The starting design is a 64-residue helical minibinder set against a flavodoxin family protein from Parasutterella.

Target: MSNALIVIGHPYWKDSVANRAILEELQKLRPQIKLSNLIELYPDFDIDIEAEQRKLIEADTVVWQFPLMWYSCPSIMRRYLEGVLSYGFAYGSSGSKLENKRLIASITTGVKQSVYEGGILGFSAEDLFKPLAQVVKMCSMLWEPPQVTFGLNSAGAKGDEIKLEEIRIRCREHARLLSERL

Starting design: MNKAERKAAVIDLAQQAANAYEMGMSDLEEMKEYMGDKFDRVDGLIEDDYNELMAFIDFLFEPD

Co-folded model of the target and the binder:
């Protein structure tokens, strides 16, 4: 049984509907999953680099869970990447600590899939994931296809319990599919 | 503004609407007001261009 770690990069976690629903269901399906909820641990963005590195060392599979923000990962996740994936740990001549660990990006979007596929943005969702795939490759990790759920408009569902429950149902399916890959 | 230029401007406005949606502007009437103001600032667009933009906004807000 492989050890899994989920790292959550949502800077507004108390307001999260989708990413919270994903985590809650994933924890039910995989009770032994380890958690690093970055904004809860480090609300000032002062990440305990050594603590996060120890969690990574213990994991065979790592999930980076985040909402797409500004067509990329959110600021707290970016801070994690810049700090935790350090020279001499994640890359460099003595930086092989992440070698062959599996990496799954687990992503939610507001804009629905048909808008991406219709081409109006001028790029695909897959184009957005390529820089992160290069980060994973530089760390000698195994990049797996992202788990993506599109069109989760939590802001538009505020105050509408039917729409919120529809979002949660989709997020529970996202978590179920992700759990089968762990 | 020729037809090709008007089409490019409408596509740019449609992209801006999709961006605003992704950033959390989730009320249809607010989006139409917001994008209507941006539309009005572009000289040389015509009523057909406006209707095309508003149709895209309707599409943007529909479930897949």
């Amino acid at each position: 049984m492989s050890n899994a770690l989920i790292v959550i990069g949502h800077p507004y976690w108390k307001d999260s509907v989708a990413n919270r629903a994903i985590l809650e269901e994933l924890q039910k399906l995989r009770p032994q999953i380890k958690l690093s909820n970055l904004i809860e641990l480090y609300p000032d963005f002062d990440i305990d680099i050594e603590a996060e590195q120890r969690k990574l060392i213990e994991a065979d599979t790592v999930v980076w869970q985040f909402p797409l923000m500004w067509y990329s990962c959110p600021s707290i996740m970016r801070r994690y990447l810049e700090g935790v994936l350090s020279y001499g740990f994640a890359y460099g001549s003595s930086g092989s600590k992440l070698e062959n660990k599996r990496l799954i990006a687990s992503i939610t979007t507001g804009v629905k899939q048909s808008v991406y596929e219709g081409g109006i943005l001028g790029f695909s969702a897959e184009d957005l994931f390529k820089p992160l795939a290069q980060v994973v490759k530089m760390c000698s990790m195994l990049w797996e296809p992202p788990q993506v759920t599109f069109g989760l408009n939590s802001a538009g569902a505020k105050g509408d319990e039917i729409k919120l429950e529809e979002i949660r149902i989709r997020c529970r399916e996202h978590a179920r599919l992700l759990s089968e890959r762990l | 503004m020729n037809k090709a230029e008007r089409k490019a401007a409408v596509i740019d406005l449609a992209q801006q609407a999709a961006n605003a949606y992704e950033m959390g502007m989730s009320d249809l009437e607010e989006m139409k007001e917001y994008m209507g103001d941006k539309f009005d600032r572009v000289d040389g667009l015509i009523e057909d261009d406006y209707n095309e933009l508003m149709a895209f906004i309707d599409f943007l807000f529909e479930p897949d």

Residues numbered up to 64 below are the binder's, and higher numbers are the target's. Helix 1 lies against target W70, Y71, V111 and I120, with E22 hydrogen-bonding to the backbone of G110 and V111. Helix 3 contributes F56 and F59, and the terminal D64 forms a salt bridge with target K112. All structures and binding effects here are computed estimates that only experiments could confirm.

## Mutant 1

Q: What does A18V do in helix 1?

A: It ranks better and becomes the incumbent, the best design so far and the basis for the next mutant. Alanine only grazes target V111, V115 and L121, whereas valine rests against them, probably filling spare hydrophobic space.

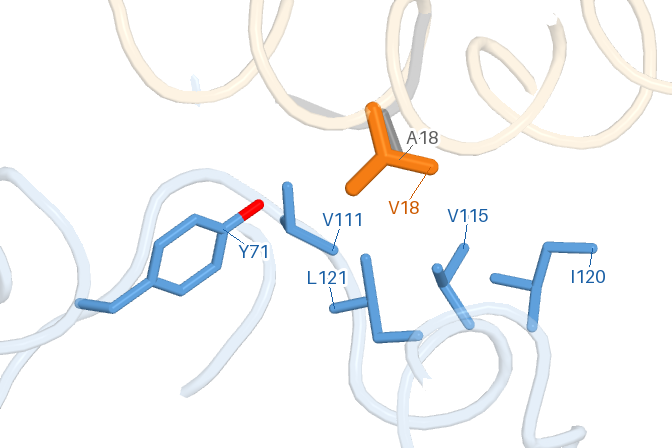
A18V near target V111, V115 and L121, with the old side chain gray, the new one orange and target residues blue. In every panel, a dashed line is a polar contact in that particular model; only those that persist from model to model count as bonds in the text.

## Mutant 2

Q: How does Y21N+E22Q fare, further along that helix?

A: It ranks worse and is dropped. Asparagine gives up the tyrosine's packing against target V111 and N153 and its hydrogen bond to N153. Glutamine bonds to Y71 instead of the V111 backbone. Either substitution could be responsible.

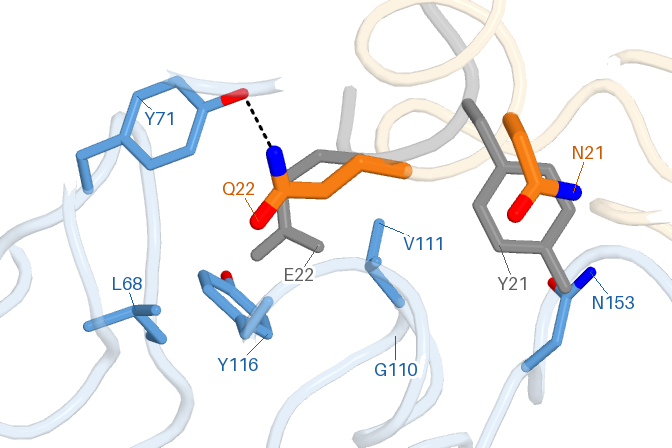
Y21N+E22Q near target Y71, V111 and N153.

## Mutant 3

Q: What about Q15A+L60M, in helices 1 and 3?

A: The pair ranks better and is carried forward. Position 15 trades its contacts with target I120 for packing against F123 and a backbone hydrogen bond to Y71. Flexible methionine settles against V111 and V115, where leucine hardly reaches the target. Binder I11 also switches from I120 to L121, and N19 gains a bond to the W70 backbone, suggesting that helix 1 reseats. Neither substitution can claim the gain alone.

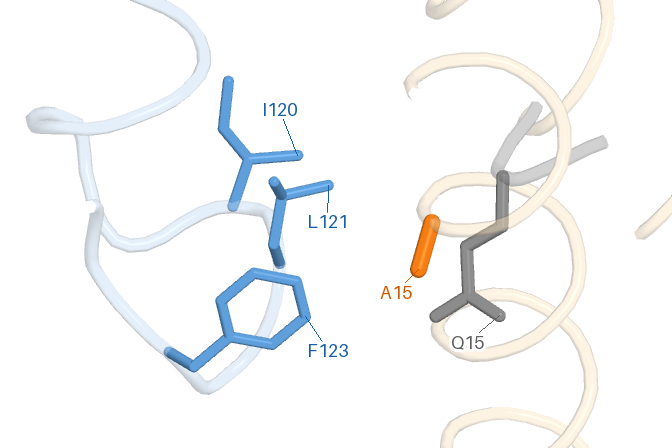
Q15A beside target I120, L121 and F123.

## Mutant 4

Q: What happens with E22D+D64K, in helix 1 and the tail?

A: The mutant ranks far worse and is discarded. It cannot be placed reliably, so its contacts are unknown. Aspartate may be too short for glutamate's hydrogen bonds to target G110, V111 and Y116, while lysine would put a like charge beside K112.

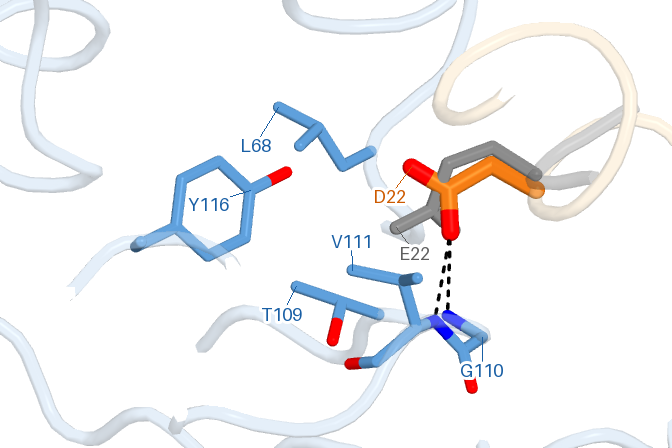
E22D with target G110, V111 and Y116.

## Mutant 5

Q: Where does V18L+M60Q land?

A: It ranks far worse, leaving the incumbent in place. V18 and M60 both lean on target V111, but the mutant has no dependable pose to compare. Leucine might crowd this hydrophobic patch, and polar glutamine might suit it poorly.

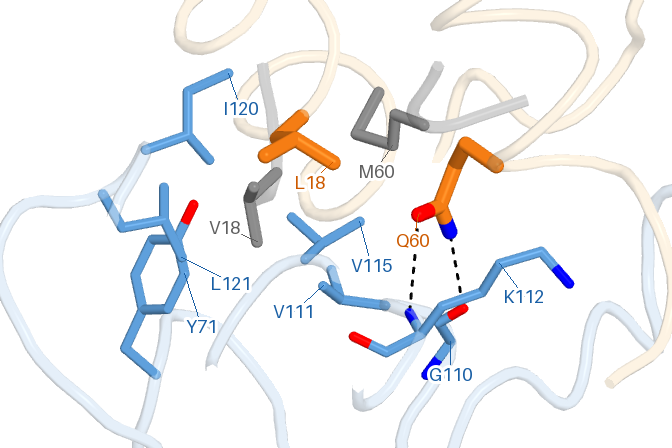
V18L+M60Q around target V111, V115 and L121.

## Mutant 6

Q: What comes of A15M in helix 1?

A: The ranking is about the same, so alanine stays. Methionine retains the contact with target F123 and the bond to Y71, though binder V18 slips off V111. That bond uses position 15's backbone, which may explain the tolerance.

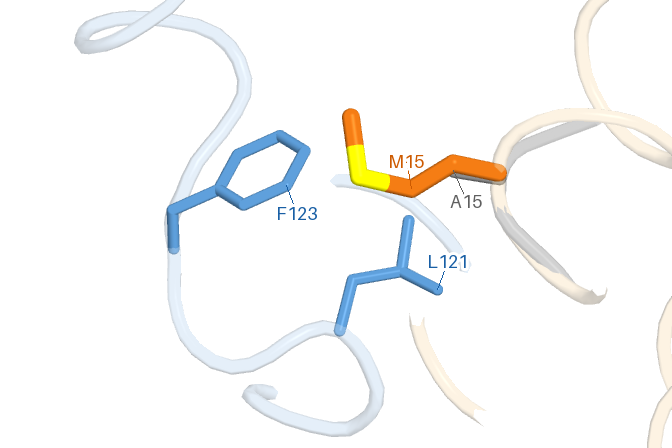
A15M beside target L121 and F123.

## Mutant 7

Q: How does I11F+E22N compare, both in helix 1?

A: It ranks worse and is set aside. Phenylalanine adds target I120 to the existing L121 contact. Asparagine keeps glutamate's hydrogen-bond partners but stops packing against T109 and G110. Elsewhere, M60 leaves V111, and D64 loses its salt bridge and its bond to Q113. These losses seem to outweigh any gain from the ring.

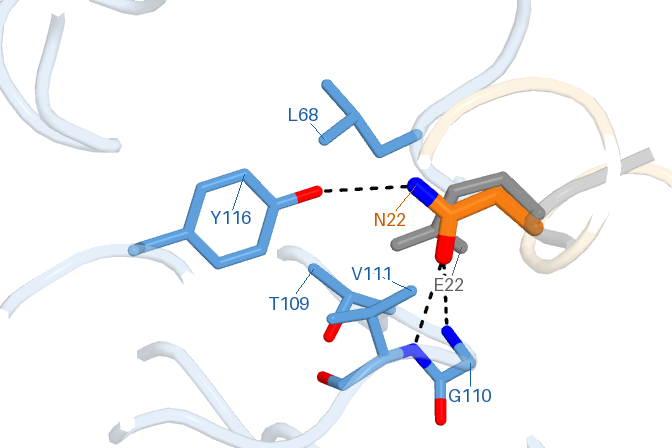
E22N near target T109, G110, V111 and Y116.

## Mutant 8

Q: What does P63V+D64G do to the tail?

A: This mutant ranks far worse and is not kept. Proline only brushes target K112, and valine makes no lasting contact. Glycine forfeits aspartate's salt bridge to K112 and hydrogen bonds to Q113 and S114. That is the likelier cause, although both substitutions could loosen the tail.

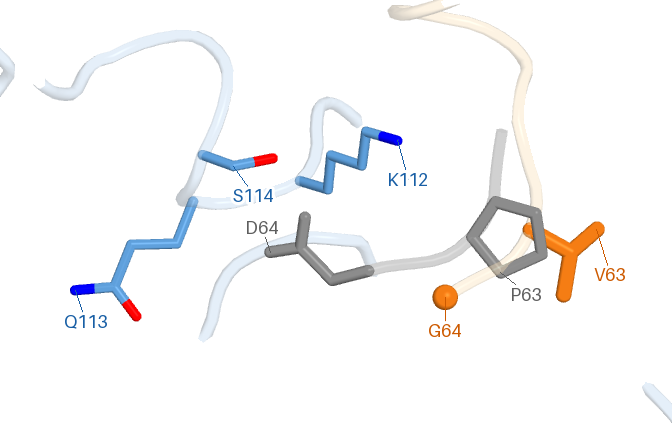
P63V+D64G alongside target K112, Q113 and S114.

## Mutant 9

Q: And N19Q+F56L, in helices 1 and 3?

A: It ranks far worse, and the incumbent stands. N19 bonds to the target's W70 backbone, while F56 covers V115, I120 and L121. A longer amide could miss that bond and leucine could cover less surface, but without a trustworthy pose these are guesses.

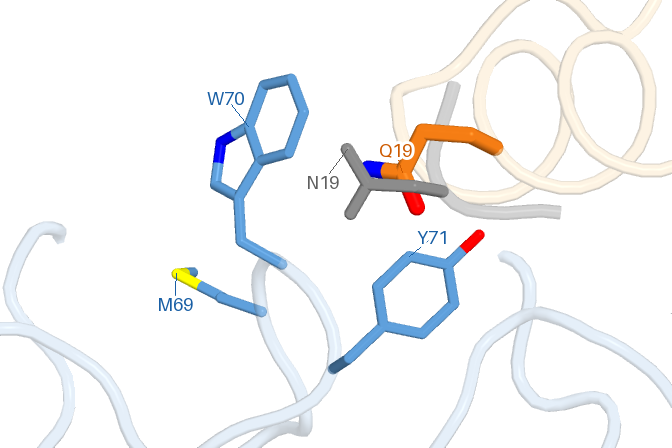
N19Q near target M69, W70 and Y71.

## Mutant 10

Q: What is the effect of N19Y?

A: It ranks far worse, so asparagine remains. The small amide fits against target W70 and Y71 while bonding to the backbone. Tyrosine is plausibly too bulky there, though the mutant's placement is too uncertain to show it.

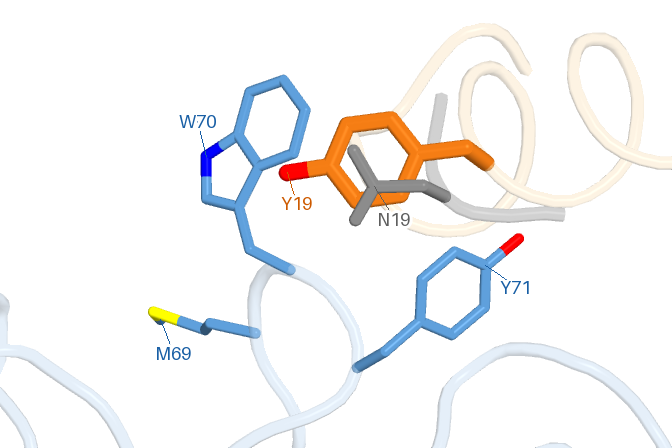
N19Y beside target M69, W70 and Y71.

## Mutant 11

Q: What follows from R41A+M60L, in helices 2 and 3?

A: The pair ranks far worse and is dropped. Position 41 has no stable target contact in either form. Leucine loses methionine's packing against V111 and V115, while binder I11 and A14 return to I120 and A15 leaves Y71 and F123. This suggests that M60 supports the seating of helix 1, although R41A could affect the binder's own fold.

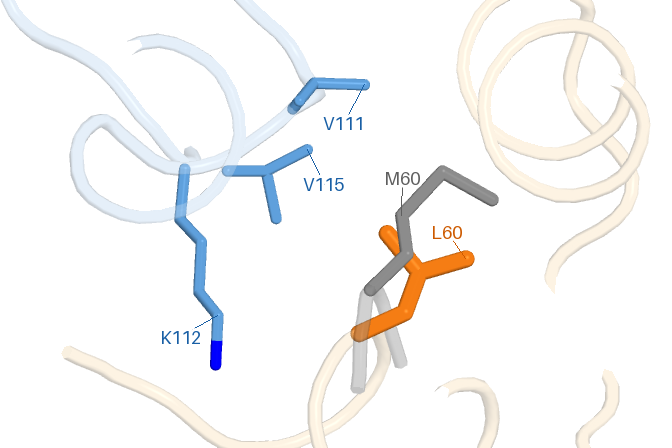
M60L near target V111, K112 and V115.

## Mutant 12

Q: How does E22N do alone?

A: It ranks worse, and glutamate stays. The hydrogen bonds to target G110, V111 and Y116 survive, but packing against T109 and G110 goes, as does M60's contact with V111. Glutamate's reach or charge apparently matters beyond those bonds, and this substitution could account for mutant 7.

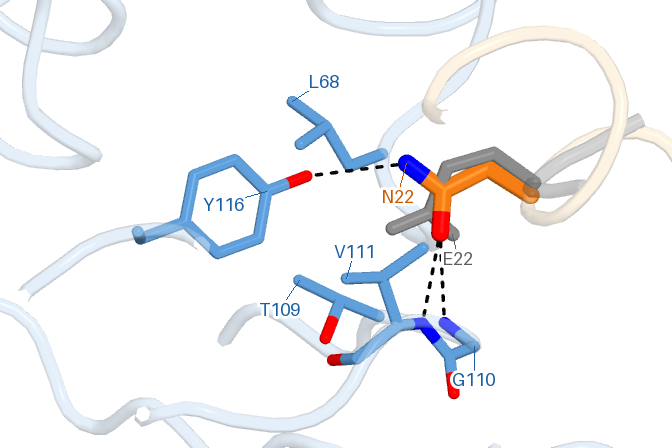
E22N with target T109, G110, V111 and Y116.

## Mutant 13

Q: What does A14K+Y21F bring to helix 1?

A: It ranks better and takes over as the incumbent. Lysine, like alanine, only skims the target near L121. Phenylalanine keeps the ring against G110, V111 and N153 without the hydrogen bond to N153, so the hydroxyl appears dispensable. Binder V18 loses V111, and F59 loses I120. The contacts do not explain the gain, and neither substitution is tested alone.

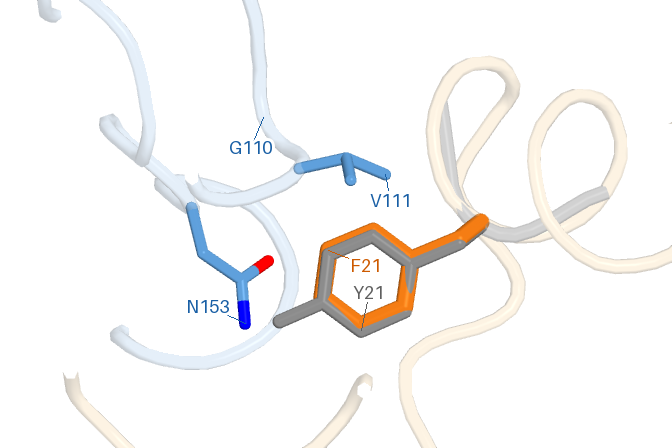
Y21F beside target G110, V111 and N153.

## Mutant 14

Q: What about the charge reversal D37K in helix 2?

A: It ranks about level and is not adopted. Neither side chain stays in touch with the target, which probably explains the indifference.

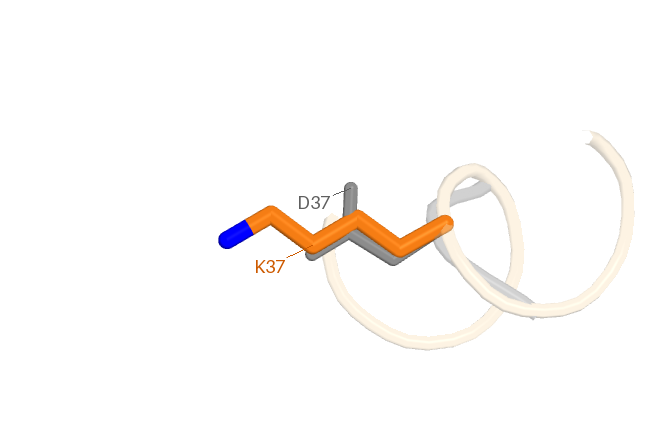
D37K, with no target residue close enough to draw.

## Mutant 15

Q: How does E29D fare in the same helix?

A: The ranking is essentially unchanged, so the incumbent holds. The charge is preserved, and neither residue engages the target steadily.

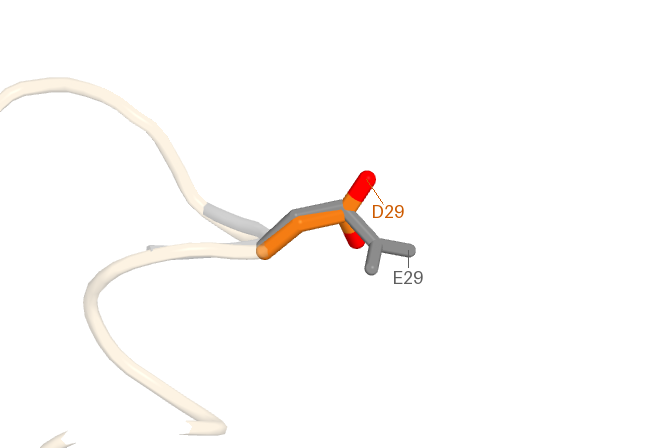
E29D, with no target residue near enough to show.

## Mutant 16

Q: Where does A15V+E22K leave the design?

A: It ranks far worse and is discarded, with no reliable pose. Lysine cannot accept hydrogen bonds from the target's G110 and V111 backbone as glutamate can, making it the main suspect. Position 15 tolerates methionine, but branched valine beside F123 could also contribute.

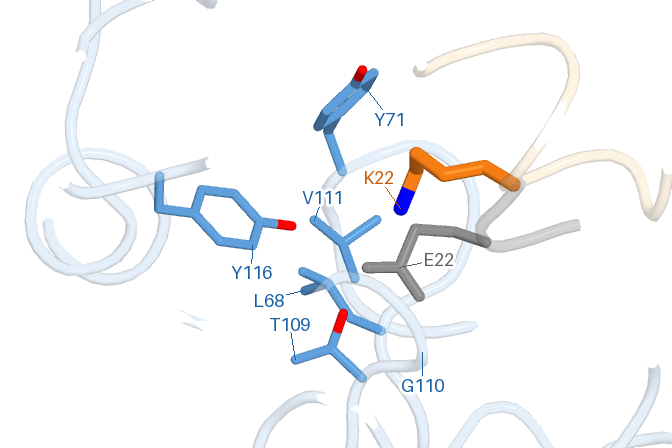
E22K near target T109, G110, V111 and Y116.

## Mutant 17

Q: What results from N19Y+M23K in helix 1?

A: The mutant ranks far worse and is not kept. In the incumbent, N19 meets target W70 and Y71, and M23 lies against M69 and W70; the new contacts cannot be assigned with confidence. N19Y is already damaging alone, so any added cost of lysine on this nonpolar surface is unknown.

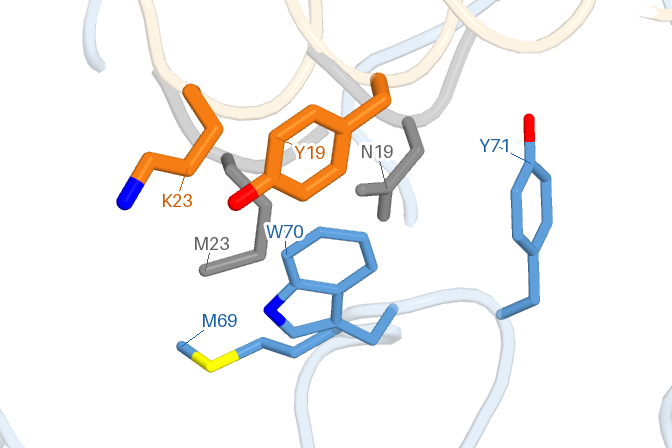
N19Y+M23K alongside target M69, W70 and Y71.

## What the target favors

The best design carries A14K+Q15A+A18V+Y21F+L60M. It ranks far better than the start, and its interface is predicted with confidence.

Final design: MNKAERKAAVIDLKAQAVNAFEMGMSDLEEMKEYMGDKFDRVDGLIEDDYNELMAFIDFMFEPD

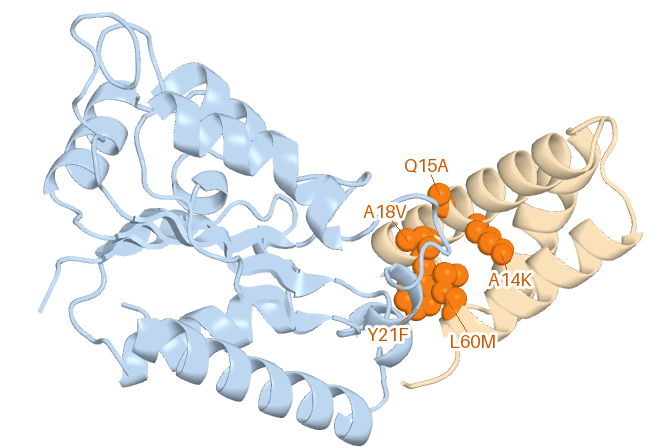
The final complex, with the target pale blue, the binder pale orange and side chains that differ from the start as orange spheres.

The predictions favor a hydrophobic face fitted to the target's V111 to F123 stretch: valine at binder position 18 and probably methionine at 60, supported by I11, F56 and F59. Alanine or methionine serves at 15. An aromatic ring at 21 meets target N153 without needing a hydroxyl, and M23 covers M69 and W70.

Around that face, they favor specific polar residues: asparagine at 19 for the W70 backbone, glutamate at 22 for G110, V111 and Y116, and probably aspartate at 64 for K112. Positions 29 and 37 tolerate the substitutions tried.

The clearest substitutions to avoid are N19Y and E22N. Other replacements at 19 or 22, leucine at 18 or 56, asparagine at 21, and loss of M60 or D64 are also disfavored, though that evidence comes only from paired substitutions.